# Fitting a nanobody to a Pseudomonas DUF3168 protein

The starting design was a 126-residue nanobody with no settled way of sitting on its target, a DUF3168 domain-containing protein from Pseudomonas. All structures and binding effects described here were computed, not measured.

Target sequence, possibly a single domain of the protein: MIEKSLIDRLSPLVDGRVYFGVAPVDAAQPRLVIQTVGTTTGFTLAGWDGSSDLAIQLDAWGESFLEALTLAGLAFAAMTTDDADFTTGSADRLADVFENDTKLFSVSWEYTLQP

Starting nanobody: DVQLVESGGGLVQAGGSLRLSCAASGFTIGSATMYWGRQAPGKGREWVSGILEGTDSTAYASSVKGRFTISRDNAKNTLYLQMNNLKPEDTALYYCVKLALPFSATSYGKGDFLYWGQGTQVTVSS

Computed backbone of the complex, before any changes:
């Protein structure tokens, strides 16, 4: 399943702190957050059947910009490992985020996953 | 072309120190964001410490903060990791990594984001 494949690849990088959609406000750092961006069929991540490309957003959060940046790099290496569930065709960087209330940084990439 | 060659690993007693080196070629080390990672047997890759391109801004994983120090020597084109008060759980293959593009880059096709070396083994005995 796509969720299990994502968790298996990403959890070792963040001691299990991988979240779908939104993380708790007080989640420990560093952490990864996965969001679906869309498909050609409009499926959510839970409904993806692998028949078309799937776009996901992967947010790497950290207590410093450098931690977030380098976690995003490690996540890329994990996301591009060959797997029976999907391959990654491209990645596009989204705007970096500084969340003033928590003083946390995010570096985010959008991945296009292919069956 | 980019090459990264790590050295300085070895067998050391708990509480000891080692300094790792990463000799870089094919680029100027001060112009690149770089970091040290490690991989223990049977475990995933762990980010250890990084240094931002164009500055001396550094960051550390909580497990090594206060014990490890990252630095670079632009004249020798070499990245360092000073590891003090080593523990058995620090046993791992340590490797240096270069981000392929400036930290401000906004897109990649399917290709390399990272360049990394083959690593140097650190083994900490009790």

Each candidate added one nanobody mutation to the template, meaning the best design so far. Residues are numbered sequentially along each chain, not by an antibody scheme.

## Ser104Ala

Computed against the template, Ser104Ala was flat for binding. It removed a hydroxyl from CDR3, the nanobody's third binding loop. Neither version could be placed reliably on the target, so there were no contacts to compare, and serine stayed.

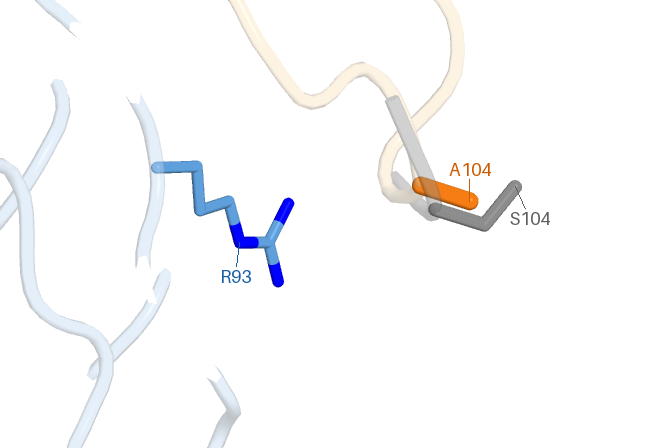
Ser104Ala near target Arg93, with the old side chain in gray, the new one in orange and the target residue in blue. These views use one predicted model apiece and draw its polar contacts as dashes; the text goes by what most predictions agree on, which may be fewer bonds.

## Lys110Ile

With Lys110Ile in place, predicted binding was about the same as the template's. Trading a positive charge in CDR3 for a branched hydrocarbon left the nanobody's placement unresolved, and the mutation was dropped.

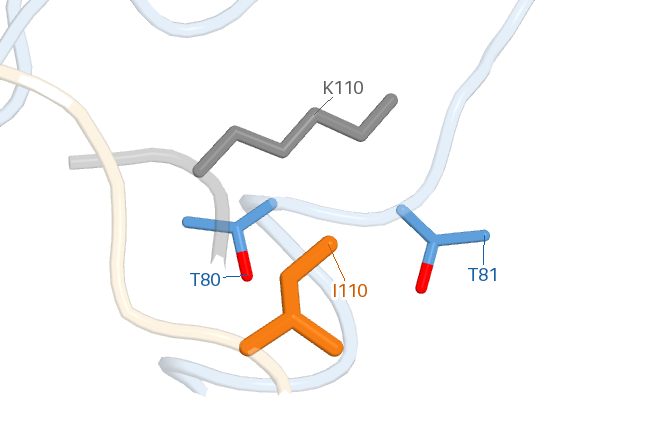
Lys110Ile near target Thr80 and Thr81, with the old binder laid onto the new pose.

## Ser104Gly

The Ser104Gly candidate was predicted to be far better able to bind, and it became the template. The nanobody now had a definite pose, yet its Gly104 made no consistent contact with the target. The benefit was probably indirect: glycine allows backbone angles that are difficult for both serine and alanine, which may have let CDR3 take a shape that fitted.

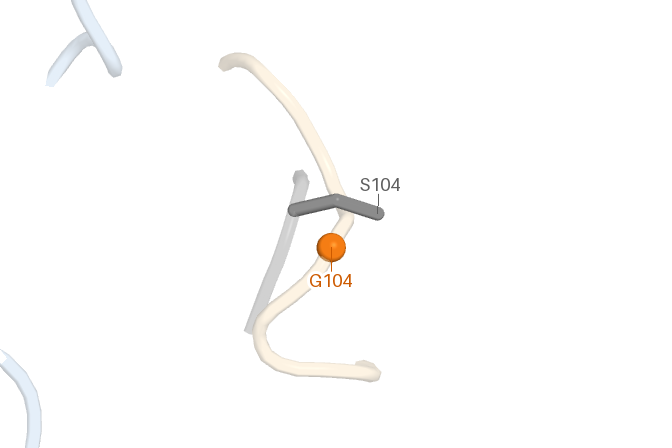
Ser104Gly, with the old binder laid onto the new pose and no target residue close enough to draw.

## Gly50Ile

Gly50Ile was flagged as probably tighter than the template and was carried forward. Glycine at this CDR2 position had only grazed target Leu74, whereas isoleucine settled against Leu74, Ala77 and Ala78 on a target helix. Covering that nonpolar patch plausibly helped.

Other contacts moved too. The nanobody's framework Trp47 gained packing against target Arg9 and Pro12, plus a hydrogen bond to the Arg9 backbone. Its Tyr35 let go of target Gly73 and Leu74, and its Arg45 left target Thr81.

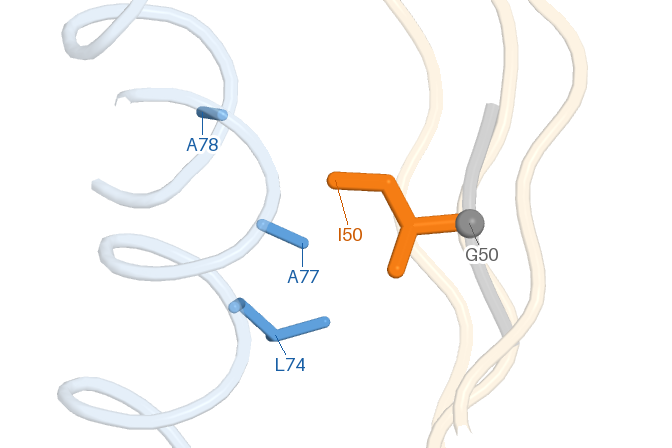
Gly50Ile beside target Leu74, Ala77 and Ala78, with the old binder laid onto the new pose.

## Tyr108Trp

The takeaway for Tyr108Trp was that predicted binding held steady. The CDR3 tyrosine had rested against target Phe76 and Trp109. Tryptophan kept Phe76 and a backbone hydrogen bond with target Ala91, but exchanged Trp109 for packing against target Thr80, Thr88, Ser90 and Ala91. Nanobody Thr106 also lost its packing against target Arg93. Gains and losses may have cancelled, and tyrosine stayed.

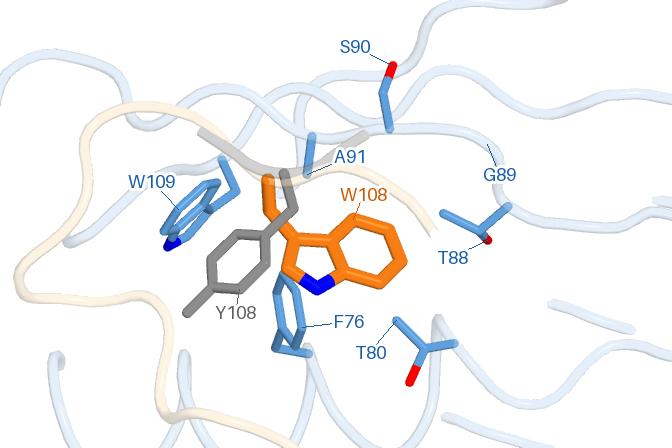
Tyr108Trp among target residues including Phe76, Thr80, Thr88, Ala91 and Trp109.

## Leu52Pro

Computed against the template, Leu52Pro was strongly negative for binding. Leucine in CDR2 had covered target Thr70 and Gly73, while proline met only Leu74. Nanobody Ile50 lost target Ala78, Thr106 lost its packing against target Arg93, and Lys65 lost its hydrogen bond to the backbone of target Pro12. Proline's short reach and constrained backbone may have disturbed how the loop sat on the helix.

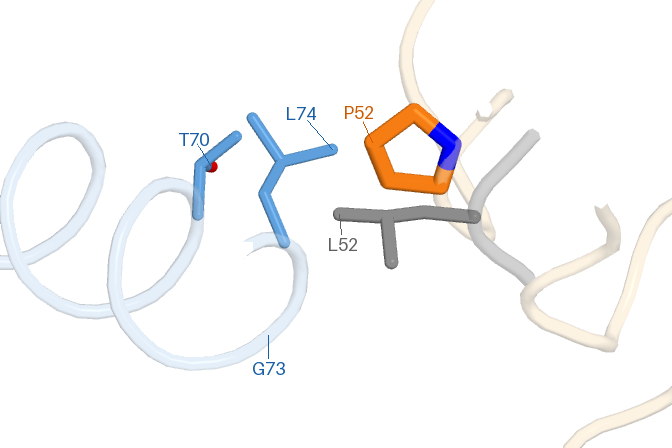
Leu52Pro beside target Thr70, Gly73 and Leu74.

## Tyr108Glu

With Tyr108Glu in place, modelled binding was weaker than the template's. Glutamate kept none of tyrosine's contacts with target Phe76, Trp109 and Ala91. Nanobody Thr106 came away from target Arg93, and Trp47 stopped packing against target Arg9. A new salt bridge between nanobody Arg45 and target Asp82 did not make up the difference. A charged carboxylate was probably a poor partner for this aromatic patch.

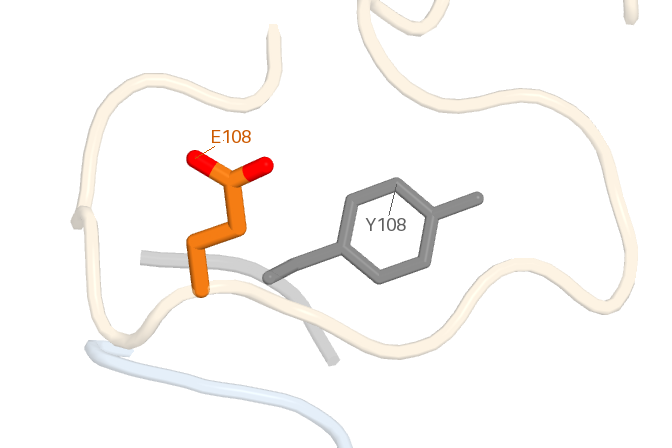
Tyr108Glu, with the old binder laid onto the new pose and no target residue near enough to show.

## Ile50Tyr

Ile50Tyr was predicted to leave the nanobody far less able to bind. Tyrosine still touched target Leu74, but lay toward Thr70 and Gly73 instead of Ala77 and Ala78. Nanobody Trp47 also lost its contacts with target Arg9 and Pro12. The ring seems to have been too large for the space isoleucine filled.

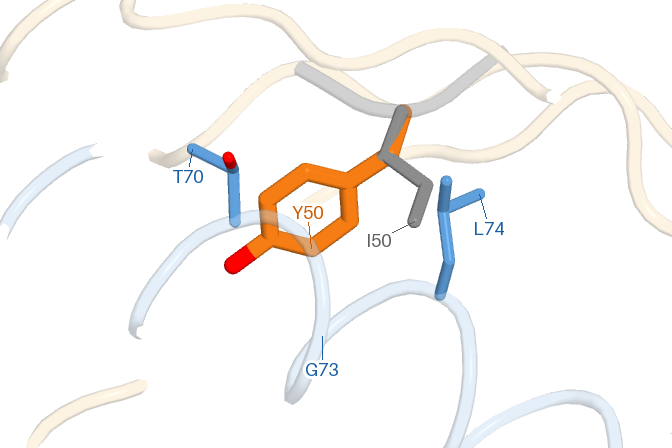
Ile50Tyr beside target Thr70, Gly73 and Leu74, with the old binder laid onto the new pose.

## Phe103Leu

The prediction flagged Phe103Leu as probably tighter, making it the new template. Phenylalanine in CDR3 had touched target Ala72, Gly73 and Phe76, and leucine kept Gly73 and Phe76. Nanobody Lys110 also stopped packing against target Gly89. These losses do not explain an improvement, though a smaller hydrophobic side chain may have fitted the helix more comfortably.

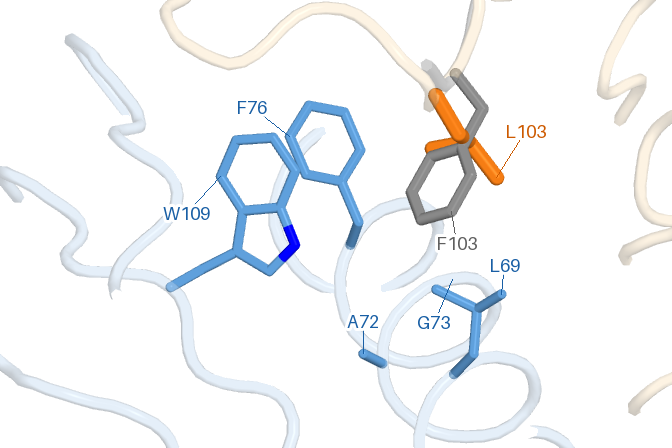
Phe103Leu among target Leu69, Ala72, Gly73, Phe76 and Trp109.

## Tyr108Trp on the Leu103 template

This time, the takeaway for Tyr108Trp was that predicted binding deteriorated. Tryptophan preserved tyrosine's packing against target Phe76 and Trp109 and its backbone bond with Ala91, but nanobody Leu103 lost contact with Phe76. The larger ring may have crowded that shared surface. A mutation's effect can evidently depend on the template that receives it.

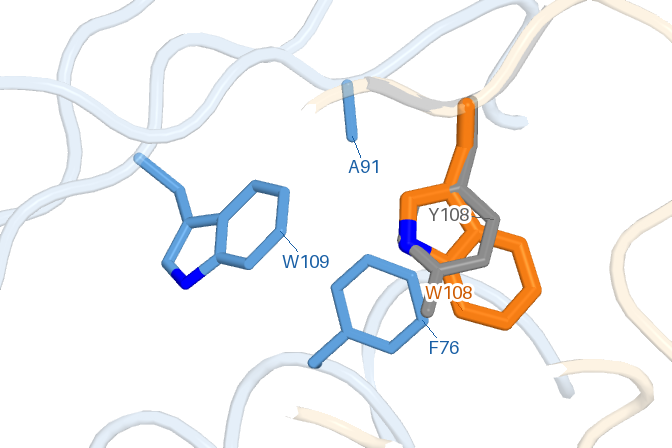
Tyr108Trp beside target Phe76, Ala91 and Trp109.

## Ala59Ile

Ala59Ile was computed to be strongly negative for binding relative to the template. Both side chains at this CDR2 position touched target Leu74, so the extra bulk found no new partner. Nanobody Lys110 regained packing against target Gly89, but Ile50, Leu52 and Lys65 lost target Ala78, Gly73 and Pro12, respectively. Isoleucine may have wedged its neighbors away from the target.

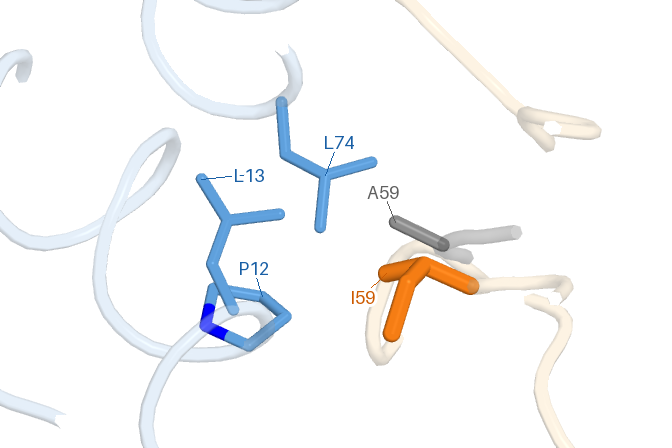
Ala59Ile near target Pro12, Leu13 and Leu74.

## Leu52Gly

With Leu52Gly in place, binding was expected to be far weaker. In this template leucine spanned target Thr70, Gly73 and Leu74, while glycine merely brushed Leu74. Nanobody Ile50, Ala59 and Lys65 lost target Ala78, Leu74 and Pro12, respectively. The CDR3 leucines at 99, 101 and 103 picked up helix contacts, but these apparently could not replace the missing CDR2 packing.

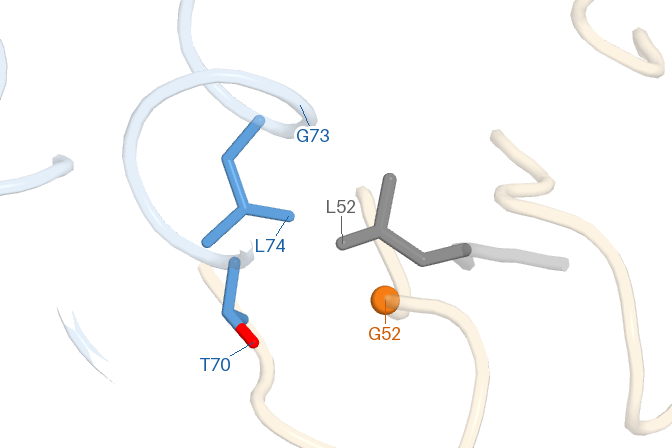
Leu52Gly beside target Thr70, Gly73 and Leu74.

## Leu52Ile

The Leu52Ile candidate was predicted to be far less able to bind. Isoleucine held on to target Gly73 and Leu74 but missed Thr70. Nanobody Ile50 again lost target Ala78, Lys65 lost target Pro12, and Leu103 slipped off target Phe76. Leucine and isoleucine are nonpolar isomers, so shape was the likely cause: isoleucine branches closer to the backbone.

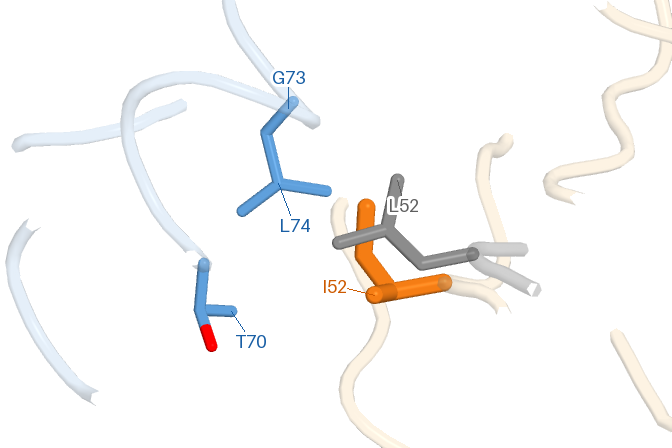
Leu52Ile beside target Thr70, Gly73 and Leu74.

## Tyr108Ile

Tyr108Ile was flagged in the modelling as probably far looser than the template. Isoleucine retained target Phe76 and the backbone bond with Ala91, but no longer reached Trp109. Nanobody Thr106 also lost its packing against target Arg93. Hydrophobicity alone appeared insufficient here, where tyrosine's length and flat ring may both have mattered.

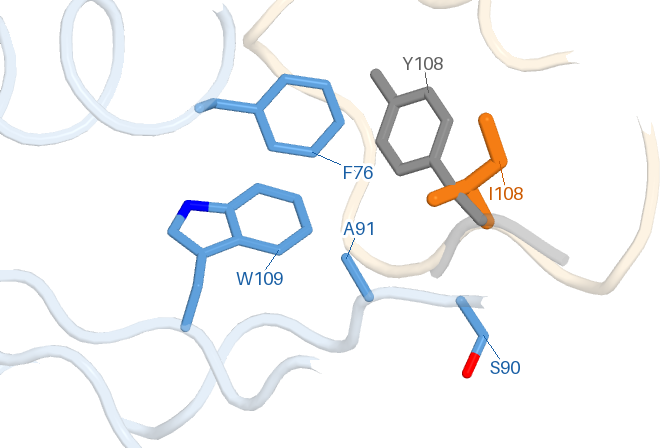
Tyr108Ile among target Phe76, Ser90, Ala91 and Trp109.

## Ile50Thr

For Ile50Thr, the takeaway was a sharp deterioration in predicted binding. Isoleucine had covered target Leu74, Ala77 and Ala78, but the mutant could not be placed reliably enough to read its contacts. Threonine branches similarly but is smaller and carries a hydroxyl, probably a poor match for that nonpolar patch.

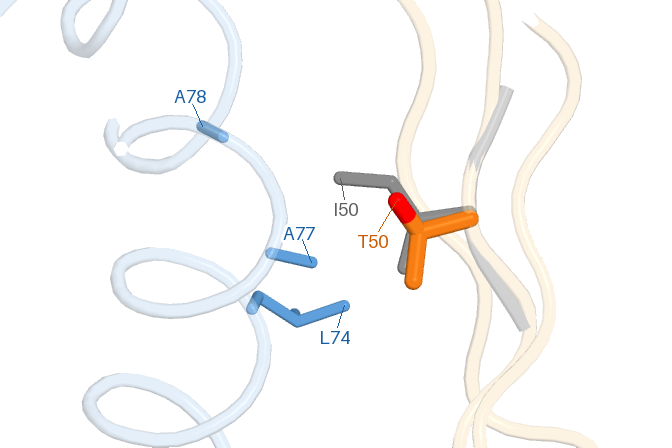
Ile50Thr laid onto the earlier design's pose, beside target Leu74, Ala77 and Ala78.

## Leu52Tyr

Computed against the template, Leu52Tyr was strongly negative for binding. Leucine's fit against target Thr70, Gly73 and Leu74 gave way to an uncertain pose. There were no dependable new contacts to interpret, though a long, rigid ring may not have fitted so close to the helix.

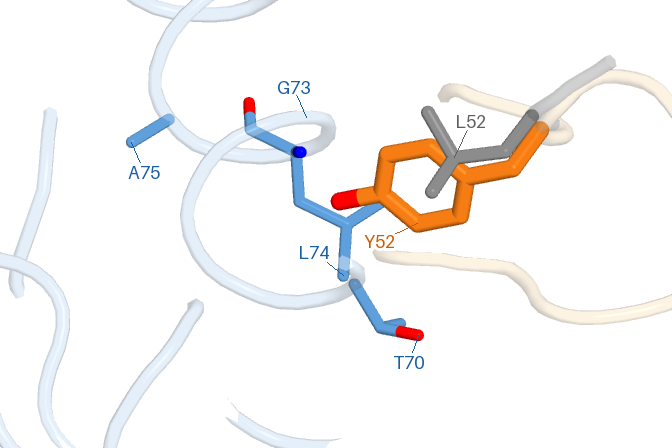
Leu52Tyr laid onto the earlier design's pose, beside target Thr70, Gly73, Leu74 and Ala75.

## Tyr35Ile

With Tyr35Ile in place, predicted binding was stronger, and this candidate became the template. The CDR1 tyrosine had packed against target Ala77 and Thr81 and hydrogen-bonded to Thr80, while isoleucine kept only Ala77.

The gains came elsewhere. The backbone of nanobody Trp47 formed a hydrogen bond to target Asp82, and nanobody Lys110 packed against target Gly89 and hydrogen-bonded to Gln114. The smaller side chain may have let the surrounding surfaces settle together.

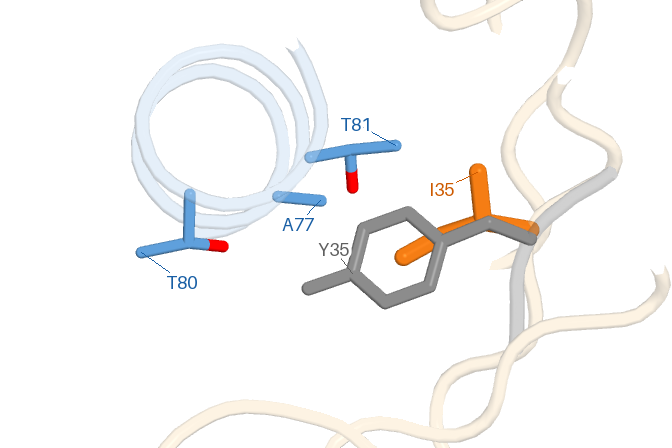
Tyr35Ile beside target Ala77, Thr80 and Thr81.

## Ser57Trp

Ser57Trp was predicted to leave the nanobody far less able to bind. Serine in CDR2 had only skimmed target Thr70 and Leu74. Tryptophan packed against target Leu66 and Thr70 and hydrogen-bonded to Thr70, but the pose shifted.

Nanobody Ile50 gained target Thr70, and Leu103 gained target Leu69 and Arg93. Meanwhile, nanobody Ile35 left target Ala77, and Arg45 lost its hydrogen bonds with target Asp83. Accommodating the large ring apparently cost more than the new contacts returned.

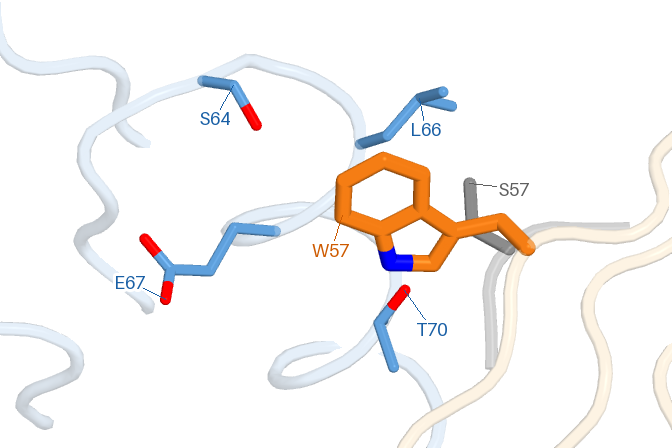
Ser57Trp near target Ser64, Leu66, Glu67 and Thr70, with the old binder laid onto the new pose.

## Tyr35Ile + Gly50Ile + Phe103Leu + Ser104Gly

The best design overall carried Tyr35Ile + Gly50Ile + Phe103Leu + Ser104Gly. It was predicted to bind far better than the starting nanobody, with a confidently modelled interface.

Final nanobody: DVQLVESGGGLVQAGGSLRLSCAASGFTIGSATMIWGRQAPGKGREWVSIILEGTDSTAYASSVKGRFTISRDNAKNTLYLQMNNLKPEDTALYYCVKLALPLGATSYGKGDFLYWGQGTQVTVSS

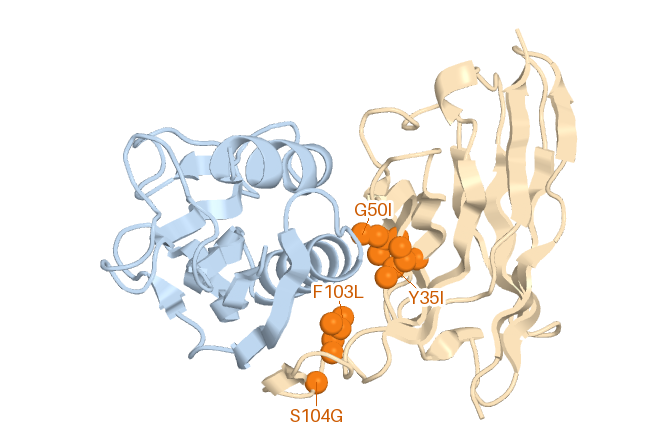
The whole final complex, with the target in pale blue, the nanobody in pale orange and the side chains that differ from the start as orange spheres.

## What this target wants from a binder

The predictions favored closely fitted aliphatic side chains along the target helix from Thr70 to Ala78. On the nanobody, that meant isoleucine at 35 and 50, leucine at 52 and 103, and a small alanine at 59. Leu52 looked especially demanding, since proline, glycine, isoleucine and tyrosine all fared far worse.

In CDR3, they favored glycine at 104, probably for its backbone freedom, and tyrosine at 108 against target Phe76 and Trp109. Nanobody Thr106, Tyr108 and Lys110 formed backbone hydrogen bonds with Arg93, Ala91 and Gly89 along a target strand, while nanobody Leu99 and Phe113 also covered Phe76. The framework took part through Arg45, Trp47, Lys65 and Trp116, although no mutations tested those positions.

The predictions argued against bulky replacements in CDR2 at 50, 52, 57 and 59, against polar threonine at 50, and against exchanging Tyr108 for a charged, aliphatic or larger aromatic residue. They favored side chains that filled the available space while leaving the rest of the interface seated, even when that meant trimming an aromatic ring to something smaller, as at 35 and 103.